# Nanobody design against p53 and DNA damage-regulated protein 1

The target is the chordate p53 and DNA damage-regulated protein 1, or possibly one domain of it.

Target sequence: EMARDPQFVMRYMEELEQLAEDVLSDKQQIVDLDKKRNSNREALAALHKKTTAPASSQNKTWLNFGGVFLKLPKKSAITMLQSDQAELDKEISQIRDNLHNKVNKLRDAQGESDLLGYGLHPLSKAELNRVMH

Starting nanobody (VHH): QVQLQESGGGLVQAGGSLRLSCAASGRTFSTYTMAWFRQTPGKEREFVAAINRSGSVTLYADSVKGRLTISRGNAKNTVSLQMNVLKPDDTAVYYCAASETFVFNSASYWGQGTQVTVSS

Structure prediction before any mutation:
Amino acid sequence: EMARDPQFVMRYMEELEQLAEDVLSDKQQIVDLDKKRNSNREALAALHKKTTAPASSQNKTWLNFGGVFLKLPKKSAITMLQSDQAELDKEISQIRDNLHNKVNKLRDAQGESDLLGYGLHPLSKAELNRVMH
Amino acid sequence: QVQLQESGGGLVQAGGSLRLSCAASGRTFSTYTMAWFRQTPGKEREFVAAINRSGSVTLYADSVKGRLTISRGNAKNTVSLQMNVLKPDDTAVYYCAASETFVFNSASYWGQGTQVTVSS
């Protein structure tokens, strides 16, 4: 390993850029999943708000699946949405746990770049802090 | 964005079986609720079956309960429809569909369809 070798510097840059891409990709995935979680929450609230009668398996509601109207039992729709909500929570938590590790690796690698004189920072300190929260 | 491609359709005699498959592009497959619909000429598309993201919750139209089974393989980016004890009334173009949520105003994506023909 030679710090002045052009191929070493290129590999180091490629690794830094890959770490940054992984961090940004994970953040975007969390944003996308959270949008779905919020949509599900609103749908569940609407379904619960409209029922004042005892629950019935025959109580049906109209749903719109991409322009196709479906008449489905309300209980079945609630069950599917609740299951999706639990799965989204779990997936977001897993990505967030991994993201903390990826951000720390990128911080360490950017700091080492400074010590080697390269000054390679694909993401700024402010950008890294925003990704964490 | 997801692109869907159905396969497995064909001609089968009444009482027979077929397995439809739907291949999805991209790593986001696991984020979609998946469904099968079918359509005969001159009629609106009819819901057949749906499956949530994990495959833990399934829903079927009354006309197909006990005969058709929806399943998904998230590692292979596929959803399948096992069709047993087929009847001439099951003759239709079958469409695979994906939606981000199973609620109003969801964006949805559709395949091109695969023909299933059940002869008497």
């Amino acid at each position: 390993e030679m710090a002045r070798d052009p191929q070493f510097v290129m590999r180091y840059m490629e690794e830094l850029e890959q770490l940054a891409e992984d961090v940004l990709s994970d953040k975007q995935q969390i944003v996308d999943l959270d949008k779905k979680r919020n949509s599900n929450r609103e749908a569940l609230a609407a379904l619960h708000k409209k029922t004042t009668a005892p629950a019935s398996s025959q109580n049906k509601t109209w749903l719109n699946f991409g322009g196709v109207f479906l008449k489905l039992p309300k209980k079945s729709a609630i069950t599917m949405l609740q299951s999706d909500q639990a799965e989204l929570d779990k997936e977001i938590s897993q990505i967030r746990d991994n993201l903390h590790n990826k951000v720390n690796k990128l911080r360490d690698a950017q700091g080492e770049s400074d010590l080697l004189g390269y000054g390679l920072h694909p993401l700024s300190k402010a950008e890294l802090n925003r990704v964490m929260h | 964005q997801v692109q869907l491609q159905e396969s497995g359709g064909g001609l089968v005699q009444a009482g027979g079986s077929l397995r439809l498959s739907c291949a999805a592009s991209g790593r986001t497959f696991s984020t979609y609720t998946m469904a099968w619909f079918r359509q005969t000429p001159g009629k609106e598309r009819e819901f057949v079956a749906a499956i949530n993201r994990s495959g833990s919750v399934t829903l079927y139209a009354d006309s197909v309960k006990g005969r058709l089974t929806i399943s998904r393989g998230n590692a292979k980016n596929t959803v399948s429809l096992q069709m047993n004890v087929l009847k001439p009334d099951d003759t239709a173009v079958y469409y695979c569909a994906a939606s981000e949520t199973f609620v109003f105003n969801s964006a949805s994506y559709w395949g091109q369809g695969t023909q299933v023909t059940v002869s008497s």

The site combines two helical stretches of the target, roughly Q28 to L47 and S76 to E87, with the strands between them, which turn at G66 and G67. Numbering is sequential along each chain and follows no antibody scheme.

Every structure and every effect on binding here comes from computation, not experiment. Each variant is built on the best design so far, the baseline, and compared with it.

## 1. A35→S, S56→G, S108→D

For the A35→S, S56→G, S108→D variant, predicted binding affinity declines. In the starting binder, A35 (CDR1) packs on target F65, S56 (CDR2) hydrogen-bonds to target S83 and E87, and S108 (CDR3) lies against target F65 and G66. The variant has no reliably modelled binding arrangement, so its contacts cannot apportion blame. The baseline stands.

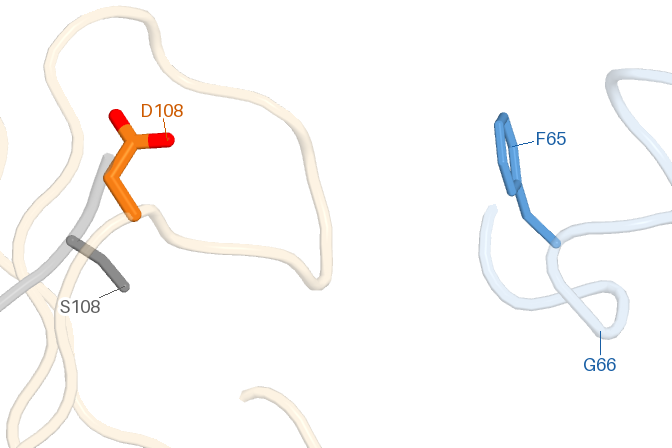
S108→D beside target F65 and G66, with the old side chain in gray, the new one in orange and target residues in blue. Here and below, any dashes link polar atoms that lie close in one sampled model; the text goes by what most predictions agree on, which may be fewer bonds.

## 2. A98→G, S108→V

With A98→G and S108→V in CDR3, affinity is predicted to stay put. Binder A98 only grazes target F65, so glycine gives up little, and valine covers target F65 and G66 much as serine does. Neither edit is kept.

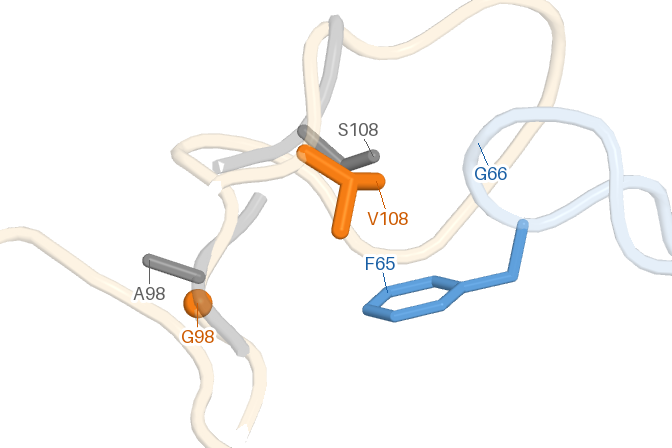
S108→V and A98→G near target F65 and G66.

## 3. A50→L, L59→I

The CDR2 mutant A50→L, L59→I shows enhanced predicted binding. Alanine 50 makes no lasting contact, whereas leucine reaches target F65 and M80. Isoleucine 59 retains target S76 and M80 and adds L72. Fuller coverage of this hydrophobic surface plausibly outweighs the hydrogen bonds that binder S54 and S56 lose to target E87, though neither edit can be credited alone. Both enter the baseline.

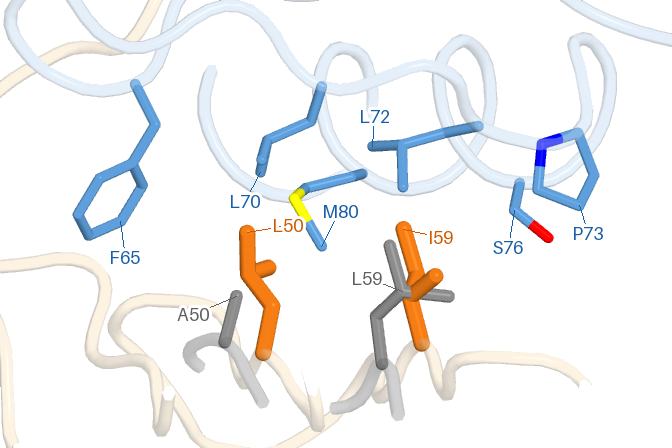
L59→I and A50→L with target F65, L72, S76 and M80.

## 4. A97→M

For the A97→M variant, modelled affinity improves. At the base of CDR3, alanine packs on target F65, and methionine extends that contact to G66. Its long, flexible, nonpolar side chain probably fills space beside the aromatic ring. Binder T101 also settles onto target M80 and L81, although binder L50 leaves F65. The edit is carried forward.

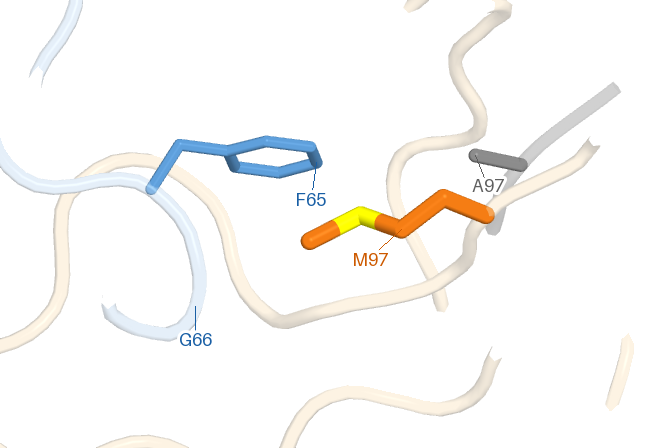
A97→M next to target F65 and G66.

## 5. S54→W

After S54→W, affinity is expected to remain about the same. This CDR2 serine just brushes target S83 and E87, while tryptophan lies across D84, E87 and L88. Meanwhile binder R53, M97 and T101 lose packing, which may cancel any benefit from covering a largely acidic patch. Serine stays.

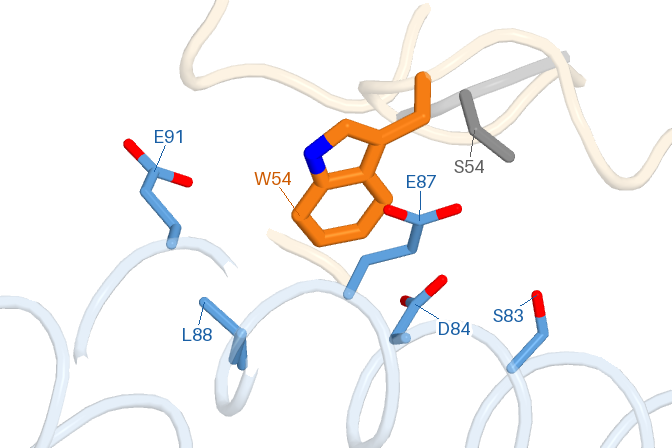
S54→W alongside target S83, D84, E87 and L88.

## 6. R53→N, V57→A

The CDR2 mutant R53→N, V57→A preserves predicted binding. Arginine packs on target D84 and forms a salt bridge with E91. Asparagine gives up the bridge, keeps the packing and hydrogen-bonds to D84 through its backbone. Alanine 57 still reaches target M80, as valine does. The salt bridge appears dispensable, but the pair offers no gain and is set aside.

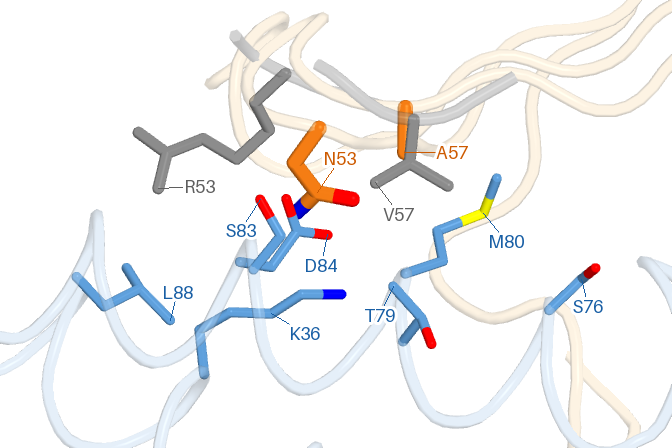
R53→N and V57→A with target M80, S83 and D84.

## 7. N52→T

For the N52→T variant, computed affinity declines. In CDR2, asparagine packs on target M80 and hydrogen-bonds to S83 and D84. Threonine keeps only the packing, probably because its hydroxyl lacks the reach of the amide. A new salt bridge from binder R53 to target D84 does not make up the difference, and asparagine is retained.

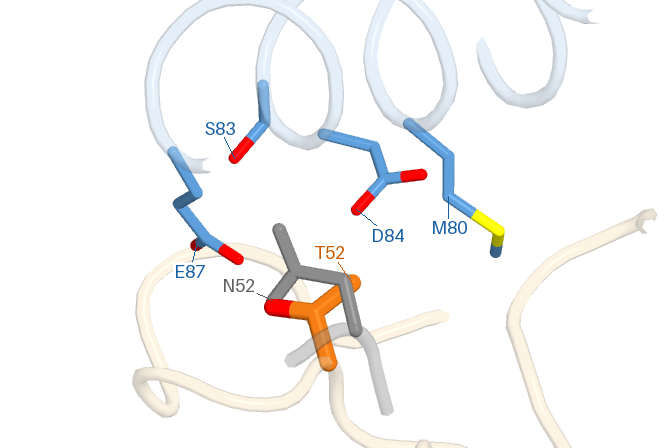
N52→T facing target M80, S83 and D84.

## 8. S99→D

With S99→D, affinity is predicted to fall sharply. Both residues pack on target F65 from CDR3, so the contact itself does not explain the drop. A likely cause is the cost of stripping water from a carboxylate held against an aromatic ring. Elsewhere, binder F37 leaves target L70, and binder E100 loses its salt bridge to target K36. The edit is dropped.

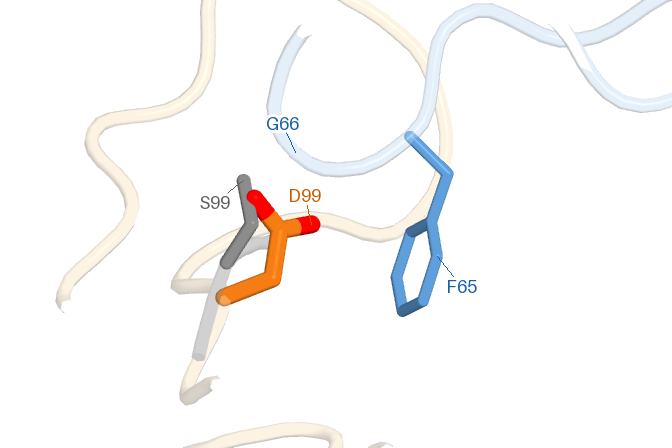
S99→D by target F65 and G66.

## 9. V103→E, S108→Y

The CDR3 mutant V103→E, S108→Y has diminished predicted binding. Valine packs on target S39. Glutamate hydrogen-bonds to that serine but sits near target E42, where like charges may repel. Tyrosine 108 lies on target G66 and G67 without serine's hydrogen bond to the G66 backbone. Either edit could be responsible, and neither is kept.

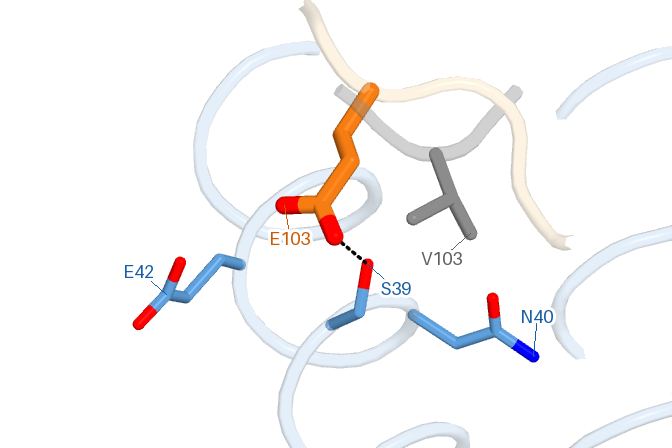
V103→E among target S39, N40 and E42.

## 10. M97→G

For the M97→G variant, predicted affinity declines. Methionine covers target F65 and G66, while glycine hardly reaches F65 and may also loosen the base of CDR3. Binder T101 slips off target M80 and L81. Together with variant 4, this suggests that nonpolar bulk is useful at position 97. Methionine remains.

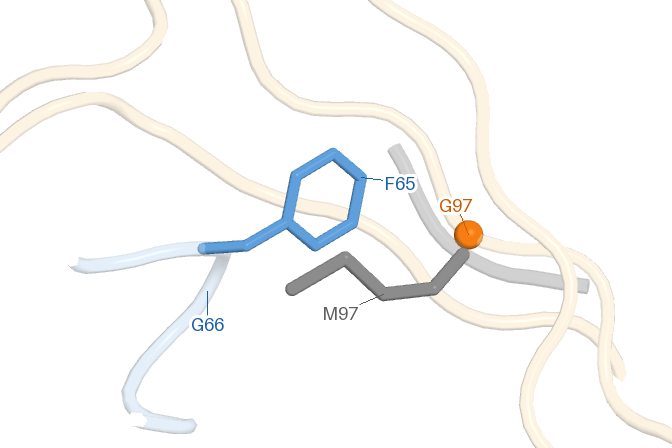
M97→G opposite target F65 and G66.

## 11. I59→A, S108→R

Given I59→A and S108→R, modelled affinity holds steady. Alanine 59 keeps target L72 but loses S76 and M80, while binder L50 picks up target F65 and L70, perhaps in compensation. Arginine 108 reproduces serine's packing and hydrogen bond to the backbone of target G66. The baseline is unchanged.

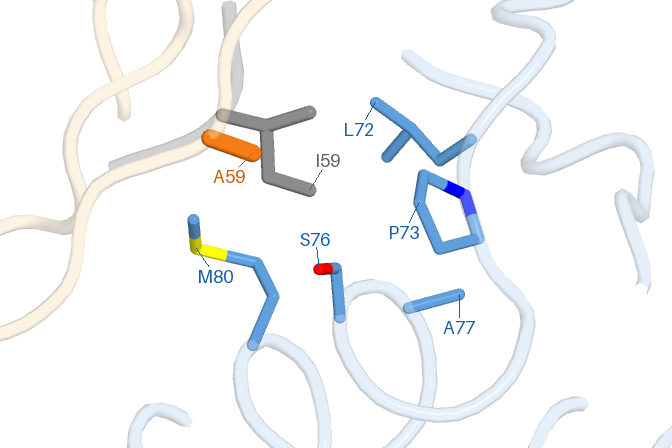
I59→A with target L72, S76 and M80.

## 12. T33→I, R53→N, T101→E

The mutant T33→I, R53→N, T101→E shows enhanced predicted binding. In CDR1, isoleucine keeps threonine's contact with target F65 and offers the ring a wholly nonpolar partner. Asparagine 53 again trades the salt bridge with target E91 for a backbone hydrogen bond to D84. In CDR3, threonine 101 packs on target M80 and L81 and hydrogen-bonds to D84, whereas glutamate rests on target A43 instead.

Binder T28 and T31 also gain contacts with target D32 and K36, and binder L50 returns to F65. R53→N brings no gain in variant 6, which hints at the other edits or the combination, but none is isolated. All three join the baseline.

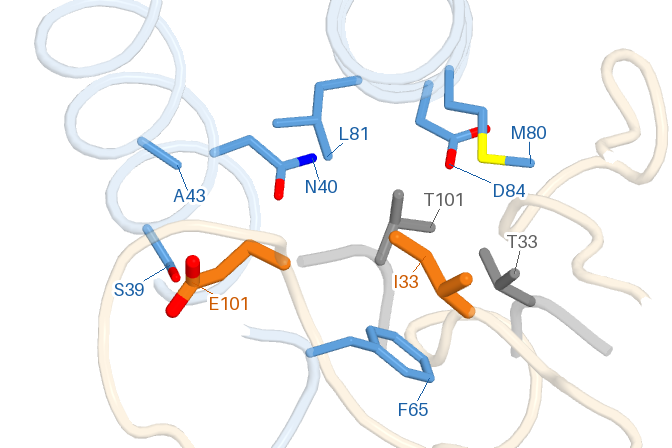
T101→E and T33→I with target A43, F65, M80, L81 and D84.

## 13. L50→I, N53→K, F102→V

For the L50→I, N53→K, F102→V variant, computed affinity declines. In the baseline, CDR3 residue F102 nestles among target L63, F65, L72, A77, M80 and L81, and its backbone hydrogen-bonds to that of N64. Valine retains only L81. Isoleucine 50 keeps target F65 and exchanges L72 for M80, and lysine 53 forms a salt bridge with target D84. The underfilled hydrophobic pocket is the likeliest cause, though the edits are not separated. All are discarded.

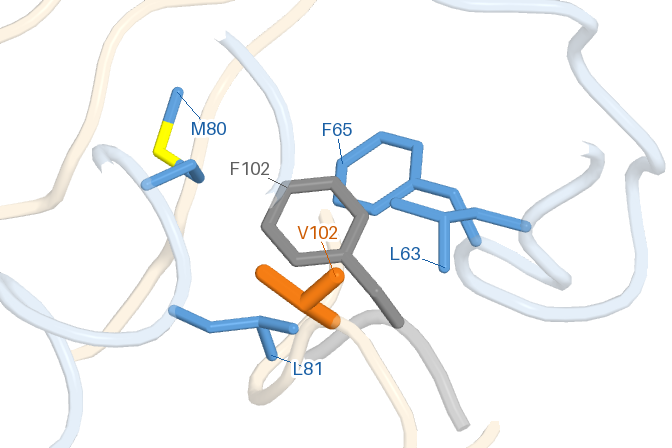
F102→V among target L63, F65, M80 and L81, with the old binder laid onto the new pose.

## 14. I33→L, E100→R

With I33→L and E100→R, affinity is expected to stay put. Leucine packs on target F65 just as isoleucine does. Position 100 in CDR3 hydrogen-bonds to target K36 through its backbone, which may be why reversing the side chain's charge is tolerated. Neither edit is adopted.

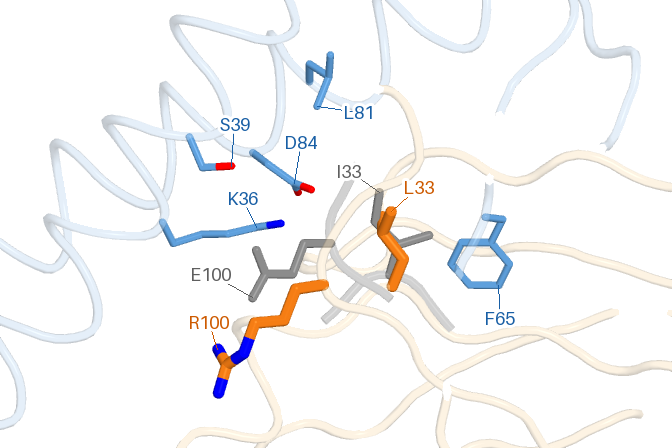
E100→R and I33→L near target K36 and F65.

## 15. S99→Y, F102→W

The CDR3 mutant S99→Y, F102→W has greatly diminished predicted binding. Tyrosine still packs on target F65, but it spreads onto N64 and bonds to the backbone there, where serine bonds to that of G66. Tryptophan gains a hydrogen bond to target D84 while losing L72, A77 and the backbone bond with N64. The pose shifts, and binder F37, F47 and L50 lose packing on target L70 or L72. The enlarged side chains together seem too big for the space. The baseline stands.

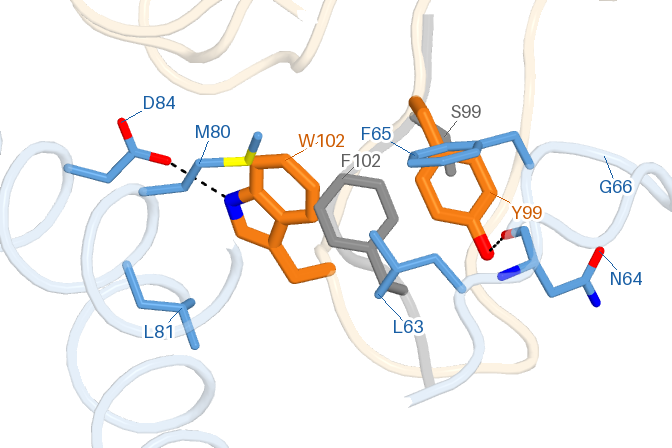
F102→W and S99→Y with target L63, N64, F65, M80 and D84, the old binder laid onto the new pose.

## 16. I59→W, F104→Y

For the I59→W, F104→Y variant, modelled affinity declines steeply. Isoleucine sits on target S76 and M80, whereas tryptophan lies on L72 and P73. In CDR3, phenylalanine 104 packs on target E42 and A43, but tyrosine only skims A46 and N64. Binder F37, F47 and L50 again lose packing on the target's strand leucines. The large indole may crowd them out, though the tyrosine could contribute. Both edits are dropped.

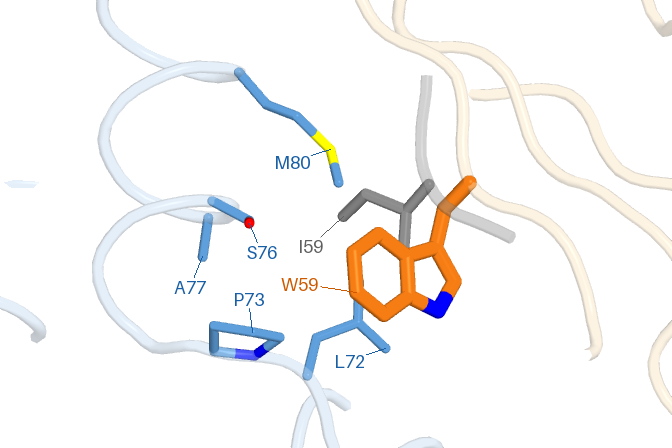
I59→W with target L72, P73, S76 and M80.

## 17. V57→F, A98→L, A107→N

After V57→F, A98→L and A107→N, affinity is predicted to drop substantially. Phenylalanine 57 keeps target M80 but swaps valine's contact with T79 for L72, which binder F47 loses. Binder F37 also leaves target L70. The CDR3 alanines graze target F65 and G66, and their replacements make no stable contact. Crowding near target L72 or a distorted CDR3 could explain the result. None of the edits is kept.

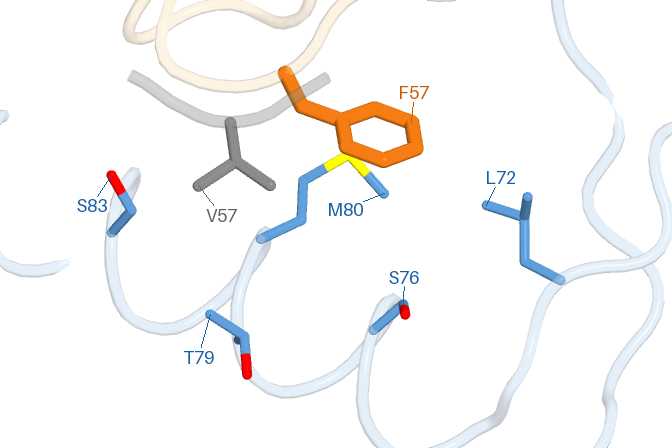
V57→F beside target L72, T79 and M80.

## 18. S108→D

The mutant S108→D shows much weaker predicted binding. Serine packs on target G66 and hydrogen-bonds to its backbone, whereas aspartate scarcely meets G66 or G67. The pose shifts, and binder F37, F47 and L50 lose packing on target L70 or L72. Since variants with valine or arginine here hold steady, the negative charge is the probable problem, perhaps through repulsion from backbone carbonyls in the turn. The same edit may have contributed to the decline in variant 1. Serine is retained.

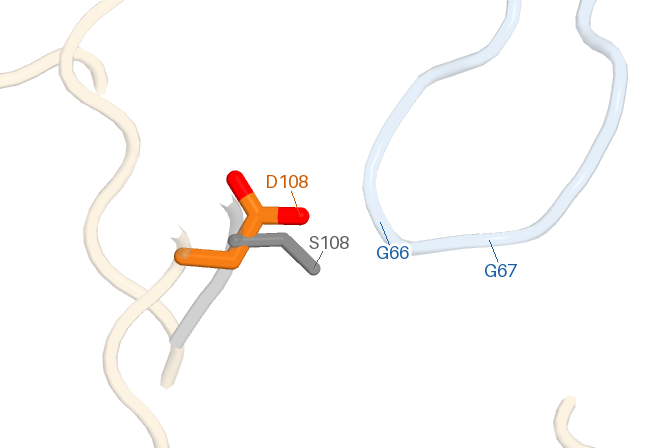
S108→D at target G66 and G67.

## The resulting design

The best design is variant 12, which carries T33→I, A50→L, R53→N, L59→I, A97→M and T101→E. Its predicted binding is far better than the start's, and its interface is modelled with confidence.

Final sequence: QVQLQESGGGLVQAGGSLRLSCAASGRTFSTYIMAWFRQTPGKEREFVALINNSGSVTIYADSVKGRLTISRGNAKNTVSLQMNVLKPDDTAVYYCMASEEFVFNSASYWGQGTQVTVSS

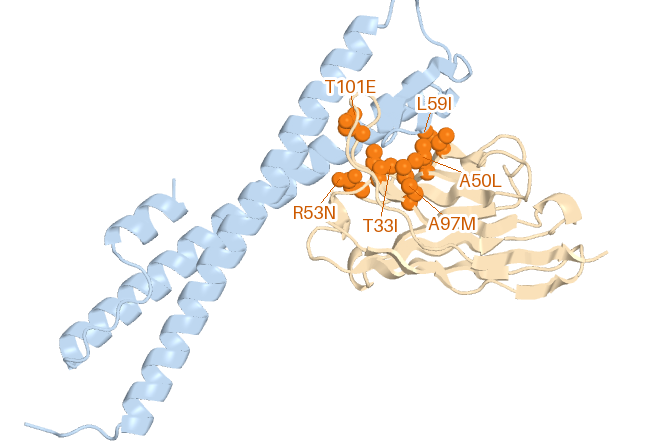
The whole final complex, with the target in pale blue, the binder in pale orange and side chains that differ from the start as orange spheres.

## What this target wants from a binder

The predictions favor a close nonpolar fit around target F65 and the neighboring L63, L72, M80 and L81. Binder F102 is central, and variants with a smaller or larger residue there both fare worse, albeit alongside other edits. Around it, the models favor methionine at 97, isoleucine or leucine at 33, leucine at 50 and modest aliphatic side chains at 57 and 59. Framework F37 and F47 cover target V68, L70 and L72, and binder F37 loses L70 in every variant with a large predicted drop.

At the polar margins, the predictions favor binder N52 bonding to target D84, and small, neutral serines at 99 and 108 bonding to the backbone of target G66. Binder positions 53, 54 and 100 appear more permissive, and extra salt bridges bring no evident predicted gain.

The clearest things to avoid are aspartate at binder 99 or 108, glycine at 97 and threonine at 52, each unfavorable on its own in the models. Combined edits also argue, less firmly, against large aromatics at 57, 59 or 99 and against an acid at 103 near target E42.